The binder, an antibody Fv, covers a helix and the neighbouring loop and strand of a DUF5615 domain-containing protein from Alphaproteobacteria.

Target: MKFLIDANLPDQLTREFVDAGHECTHVETILPRYSPDTTIARIANETGAVVVSRDSDYAQFSRDGLLTAPLIWVRLGNLRRAALAAAIRSRLPAIINSIEAGERIIVIR

Starting design: VH: EVQLQQSGAELVRAGSSVKMSCKASGYTFTFYAINWVKQRPGQGLEWIGYINPEKGSTKYNEKFKGKTTLTVDKSSSTAYMQLRSLTSEDSAVYFCARLINLFASDEGYYWGQGTTLTVSS VL: DISMTQGTSSLSARLGDRVTISCRASQDIINGLNWYQQKPDGTVSLLIYYADYLASGVPSRFSGSGSGTDYSLTISTLEQEDIATYFCQQSYLLPYTFGGGTKLEIK

Numbering is sequential along each chain; binder residues are marked VH or VL, and unmarked residues are the target's. All structures and effects here come from computation, not experiment.

## Candidate 1

The edits are VH asparagine 52 to isoleucine (CDR-H2), VL isoleucine 30 to asparagine (CDR-L1) and VL leucine 94 to phenylalanine (CDR-L3). VH Asn52 hydrogen-bonds to the Glu100 backbone, while VL Ile30 touches Arg91 and VL Leu94 touches Asn97. Together, the edits are predicted to be highly detrimental to binding. The backbone bond disappears, as do VH Lys59's bonds to Asn97 and Glu100. These polar losses probably outweigh the phenylalanine's added contact with Ala101.

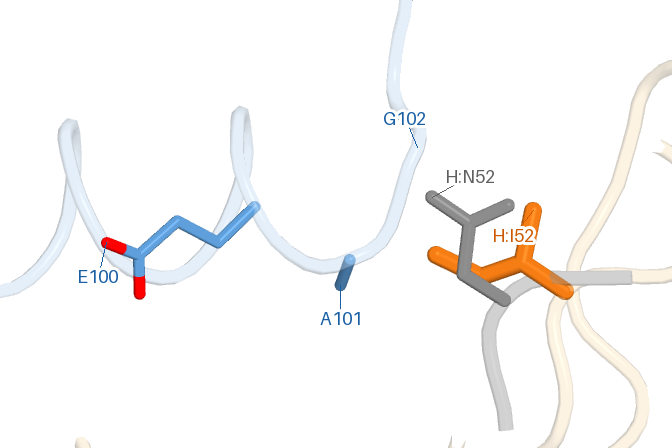
VH asparagine 52 to isoleucine near Glu100 and Ala101, with the old side chain gray, the new orange and target residues blue. The close-ups each come from a single predicted structure, whose polar contacts are dashed; some don't hold up in repeat predictions, and the text doesn't count them.

## Candidate 2

In CDR-H3, VH asparagine 101 goes to histidine and VH alanine 104 to aspartate, giving up residues bonded to Ser98 and Arg109. VL leucine 93, against Ala94, goes to methionine. The modelled interaction suffers. The binder shifts and both hydrogen bonds vanish, along with VH Phe103's backbone bond to Val107, suggesting that the loop no longer fits the strand.

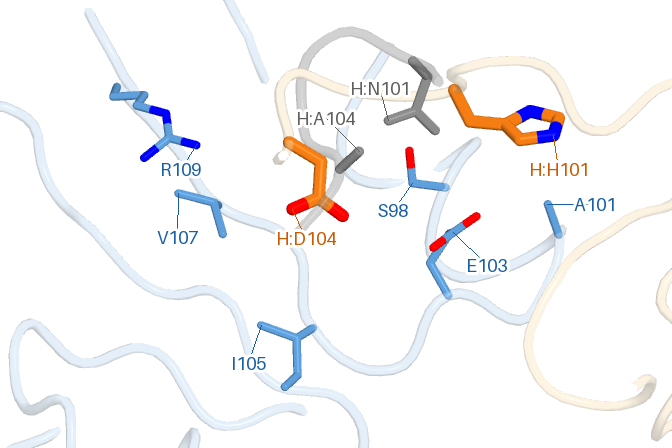
VH asparagine 101 to histidine and alanine 104 to aspartate, near Ser98 and Arg109.

## Candidate 3

The only edit is VH asparagine 52 to aspartate, at the hydrogen bond to the Glu100 backbone. This binder is predicted to bind far worse than the running best. No reliable binding arrangement emerges. Aspartate, like isoleucine, lacks a side-chain hydrogen-bond donor, and its charge may also repel Glu100.

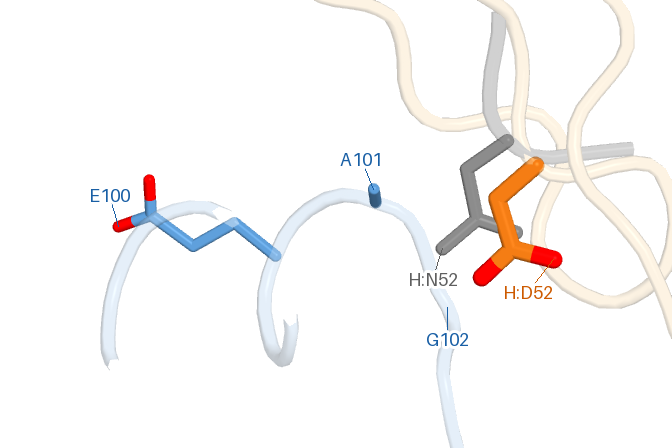
VH asparagine 52 to aspartate, near Glu100 and Ala101.

## Candidate 4

VH leucine 102 goes to phenylalanine, VH alanine 104 to glutamate and VL isoleucine 30 to threonine. The originals respectively graze the strand, bond to Arg109 and lean on Arg91. The result is a weaker binder in the prediction. The phenylalanine reaches Arg91 and Ala94, but the glutamate forms no salt bridge and the Val107 backbone bond breaks, perhaps because larger side chains displace CDR-H3.

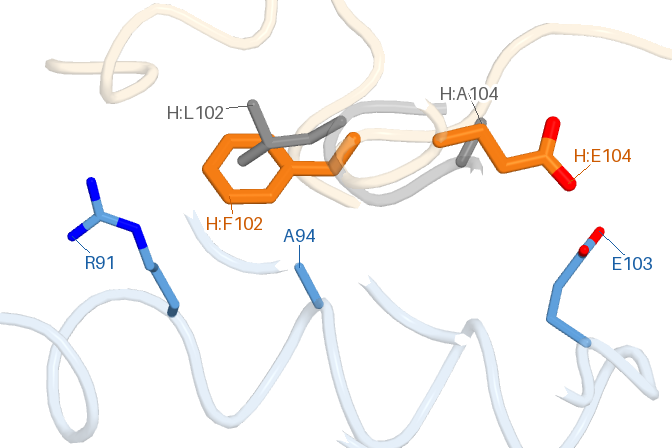
VH leucine 102 to phenylalanine and alanine 104 to glutamate, with Arg91, Ala94 and Glu103.

## Candidate 5

VH asparagine 101, hydrogen-bonded to Ser98, goes to glycine. After this edit, the binder is expected to hold on more tightly, and it becomes the running best. Glycine only brushes Glu103, so contacts do not explain the gain. It may let CDR-H3 bend more comfortably.

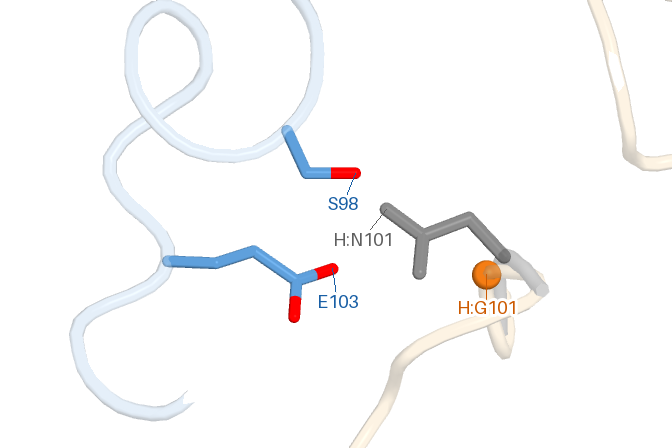
VH asparagine 101 to glycine, near Ser98 and Glu103.

## Candidate 6

The edits are VH tyrosine 32 to histidine (CDR-H1), VH alanine 104 to aspartate and VL glycine 32 to tyrosine (CDR-L1). Only the alanine has a steady contact, its backbone bond to Arg109. The variant is predicted to attach more firmly, and all three edits carry forward. The histidine bonds to Glu103, the tyrosine bonds to and lies against Arg91, and the aspartate forms a salt bridge with Arg109. Each suits a charged partner, though none can be credited alone. The same aspartate made no bridge in candidate 2, so context appears to matter.

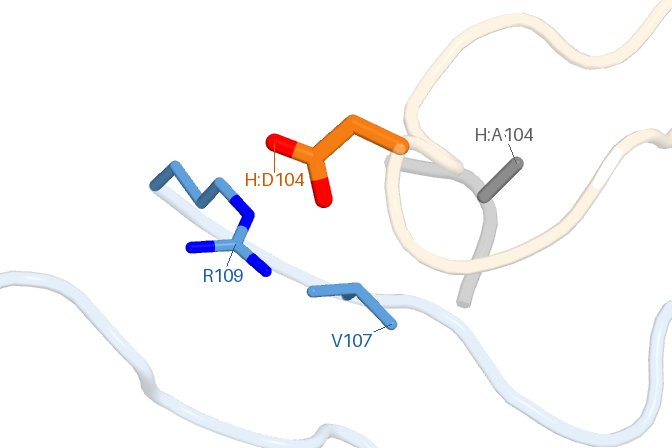
VH alanine 104 to aspartate near Val107 and Arg109, with the old binder laid onto the new pose.

## Candidate 7

VH tyrosine 50 (CDR-H2), now bonded to Asn97 and resting on Ala101, goes to lysine. VH aspartate 106, without steady contact, goes to tyrosine, and VL isoleucine 30, against Arg91, to tryptophan. The combination is predicted to be very harmful to binding. The complex cannot be modelled with confidence, though losing the ring over the helix is one plausible cause.

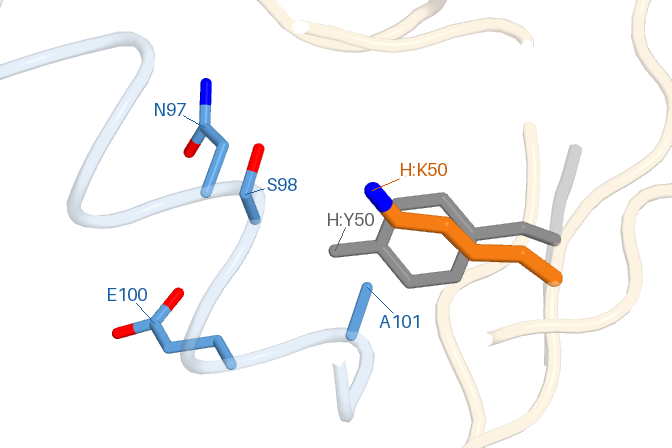
VH tyrosine 50 to lysine, near Asn97 and Ala101.

## Candidate 8

VH tyrosine 50 goes to alanine, VH isoleucine 100 to lysine and VH leucine 102 to methionine. The tyrosine covers Asn97 and Ala101, the isoleucine has no steady partner, and the leucine now touches Ala94, Ile95 and Ile106. The computed interaction suffers badly. Methionine keeps similar packing and lysine finds no partner, while alanine hardly reaches the helix and VH Asn52 loses its hydrogen bond. Weakened CDR-H2 contact is a likely cause.

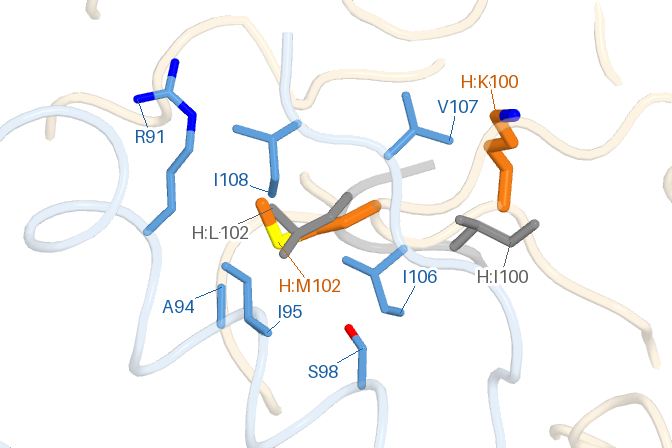
VH isoleucine 100 to lysine and leucine 102 to methionine, with Arg91, Ala94, Ile95 and Ile106.

## Candidate 9

VH serine 57, which grazes Glu100, goes to glycine. VL tyrosine 92, bonded to the Ser90 backbone, and VL leucine 94, against Asn97, both go to phenylalanine. The variant is predicted to bind worse than the running best. Without the hydroxyl, VL Phe92 simply rests on Ala94. The VH Tyr50 hydrogen bond and VH Lys59 salt bridge also go, so lost polar contacts may be responsible.

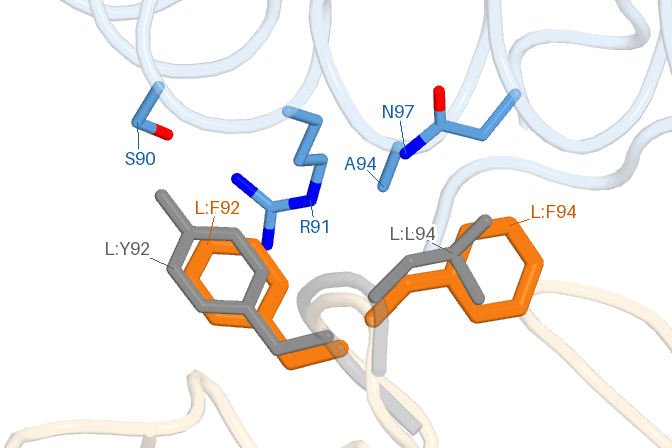
VL tyrosine 92 and leucine 94 to phenylalanine, near Ser90, Ala94 and Asn97.

## Candidate 10

VH leucine 102, VH phenylalanine 103 and VL tyrosine 32 all go to isoleucine. They currently touch the Ala94–Ile95–Ile106 patch, Glu103 and Arg91, respectively. The modelled binder is neither tighter nor weaker, and the running best stands. VH Ile102 packs more widely and bonds to the Val107 backbone, while VL Ile32 loses Arg91. Gains and losses seem to cancel.

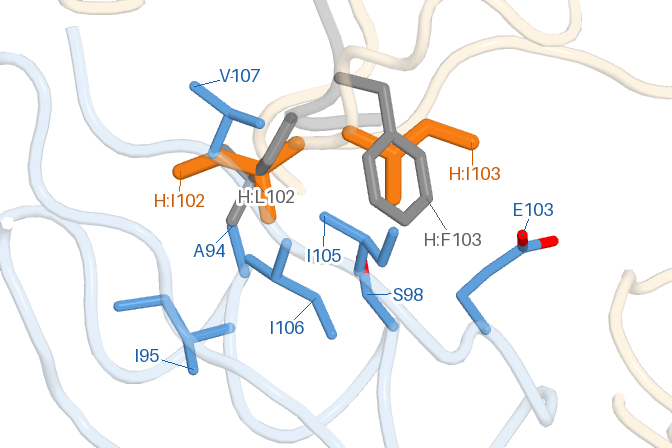
VH leucine 102 and phenylalanine 103 to isoleucine, near Ile95, Glu103 and Val107.

## Candidate 11

In VL, isoleucine 30 and leucine 94 go to tyrosine, and tyrosine 53 (CDR-L2) to alanine. They touch Arg91, Asn97 and Arg109, respectively. The binder is expected to hold on much more loosely. VL Tyr30 meets Ser90 instead, and the alanine leaves Arg109. As with both earlier rings at VL 94, the VH Lys59 salt bridge disappears, hinting at crowding.

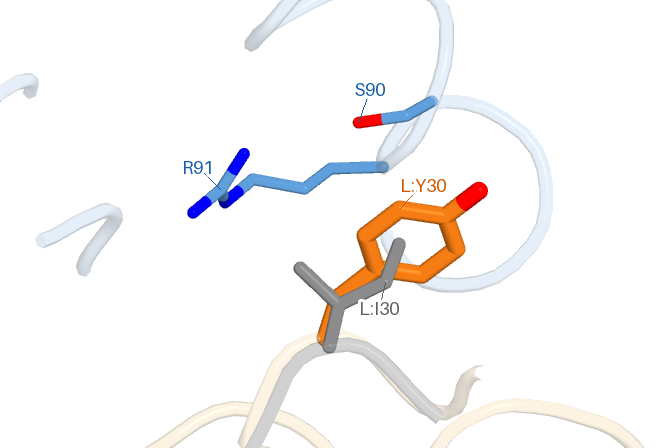
VL isoleucine 30 to tyrosine, near Ser90 and Arg91.

## Candidate 12

The edits are VH tyrosine 50 to valine, VH leucine 102 to aspartate and VL tyrosine 32 to glutamine, at the contacts with Asn97, the hydrophobic patch and Arg91. The variant is predicted to attach far less firmly. The binder shifts, and the aspartate leaves the patch to pair with Arg63. That bridge apparently cannot replace the helix contacts of two tyrosines and a leucine.

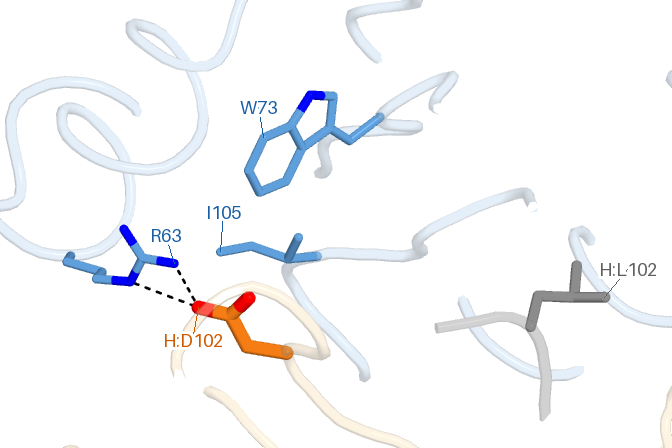
VH leucine 102 to aspartate near Arg63 and Trp73, with the old binder laid onto the new pose.

## Candidate 13

VH alanine 33 (CDR-H1), which touches Ala101 and bonds through its backbone to Glu103, goes to glycine. VH leucine 102, on the hydrophobic patch, goes to serine, and VL tyrosine 32, bonded to Arg91, to phenylalanine. The set is predicted to be neutral for binding and is not kept. Serine gives up most of the packing, but the phenylalanine still covers Arg91 and VH Phe31 gains a backbone bond with Arg104, possibly compensating.

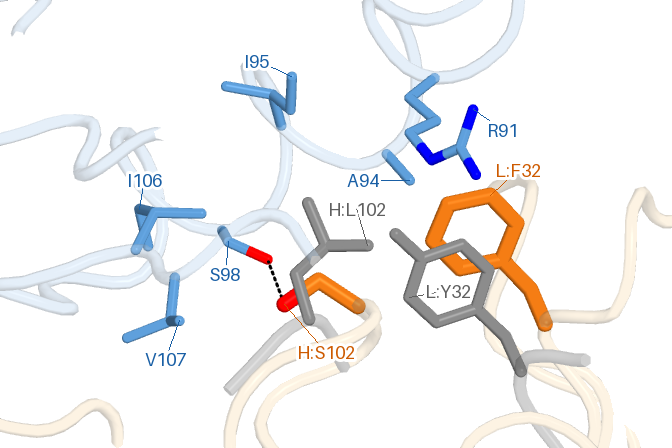
VH leucine 102 to serine and VL tyrosine 32 to phenylalanine, near Arg91, Ala94 and Ile106.

## Candidate 14

VH alanine 33 and VH leucine 102 both go to glycine, and VL isoleucine 30 to valine. The originals touch Ala101 and Glu103, the hydrophobic patch, and Arg91, respectively. The predicted interaction benefits, making this the running best. VH Gly102 scarcely meets the target and VL Val30 rests on Ser90, while VH Phe31 and VH His32 form backbone bonds with Arg104 and Gly102. Smaller residues may let CDR-H1 settle against the target's loop.

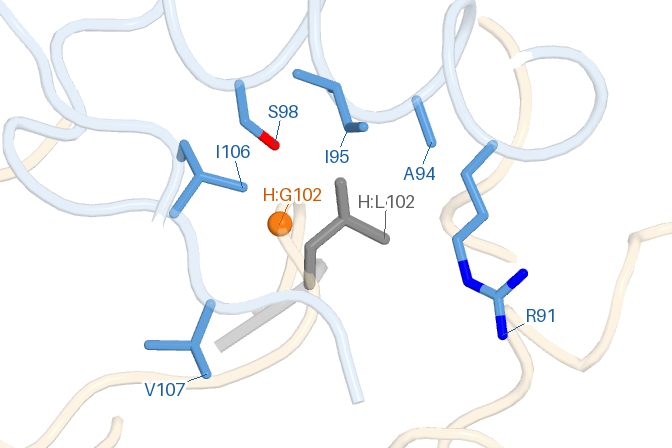
VH leucine 102 to glycine, near Ala94, Ile95 and Ile106.

## Candidate 15

VH phenylalanine 103, now against Val107, goes to tyrosine. The variant is predicted to bind like the running best, which stays. The ring moves to Trp73 and VH Asp104 loses its salt bridge, so the new packing may just offset that loss.

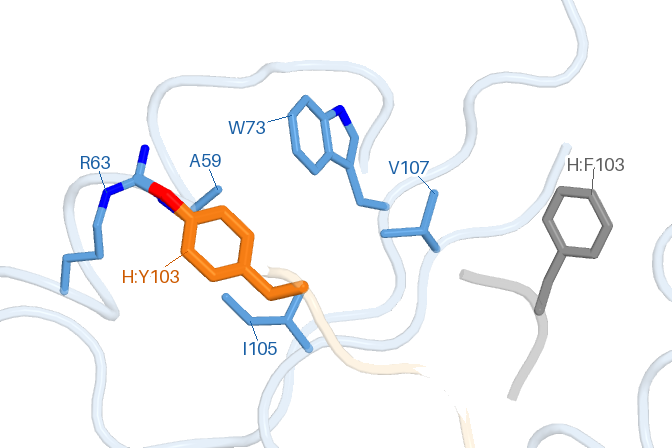
VH phenylalanine 103 to tyrosine near Trp73 and Val107, with the old binder laid onto the new pose.

## What the target asks of a binder

The best design is candidate 14, which includes the edits of candidates 5 and 6 and is predicted to bind far better than the start.

Final design: VH: EVQLQQSGAELVRAGSSVKMSCKASGYTFTFHGINWVKQRPGQGLEWIGYINPEKGSTKYNEKFKGKTTLTVDKSSSTAYMQLRSLTSEDSAVYFCARLIGGFDSDEGYYWGQGTTLTVSS VL: DISMTQGTSSLSARLGDRVTISCRASQDIVNYLNWYQQKPDGTVSLLIYYADYLASGVPSRFSGSGSGTDYSLTISTLEQEDIATYFCQQSYLLPYTFGGGTKLEIK

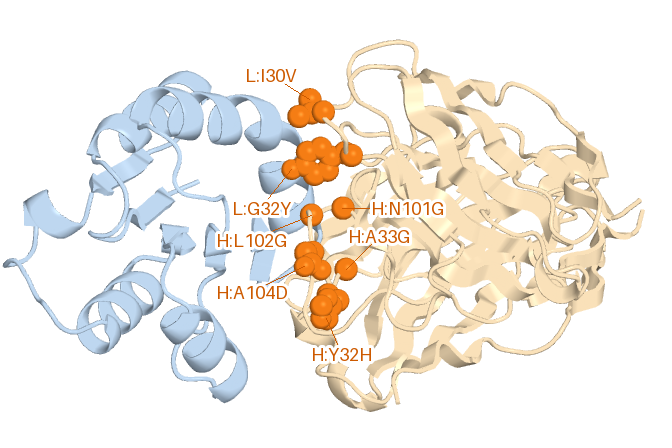
The final complex, with the target pale blue, the binder pale orange and side chains that differ from the start as orange spheres.

Along the helix, the predictions favor a hydrogen-bond donor at VH Asn52 and a positive charge at VH Lys59, both facing Glu100, with the VH Tyr50 ring over Ala101. An aromatic at VL 32 covers Arg91, and VL Tyr92 bonds to the Ser90 backbone. At the loop, they favor CDR-H1 backbone bonds, VH His32 against Glu103 and VH Glu54 against Arg104. At the strand, VH Phe103 covers Val107, while VH Asp104 and VL Tyr53 meet Arg109. Glycine suits VH 33, 101 and 102, though only VH Gly101 is tested alone.

The clearest thing to avoid is aspartate at VH 52. Replacing VH Tyr50, or putting a ring at VL 30 or VL 94, also accompanies weaker predicted binding every time, though always alongside other edits.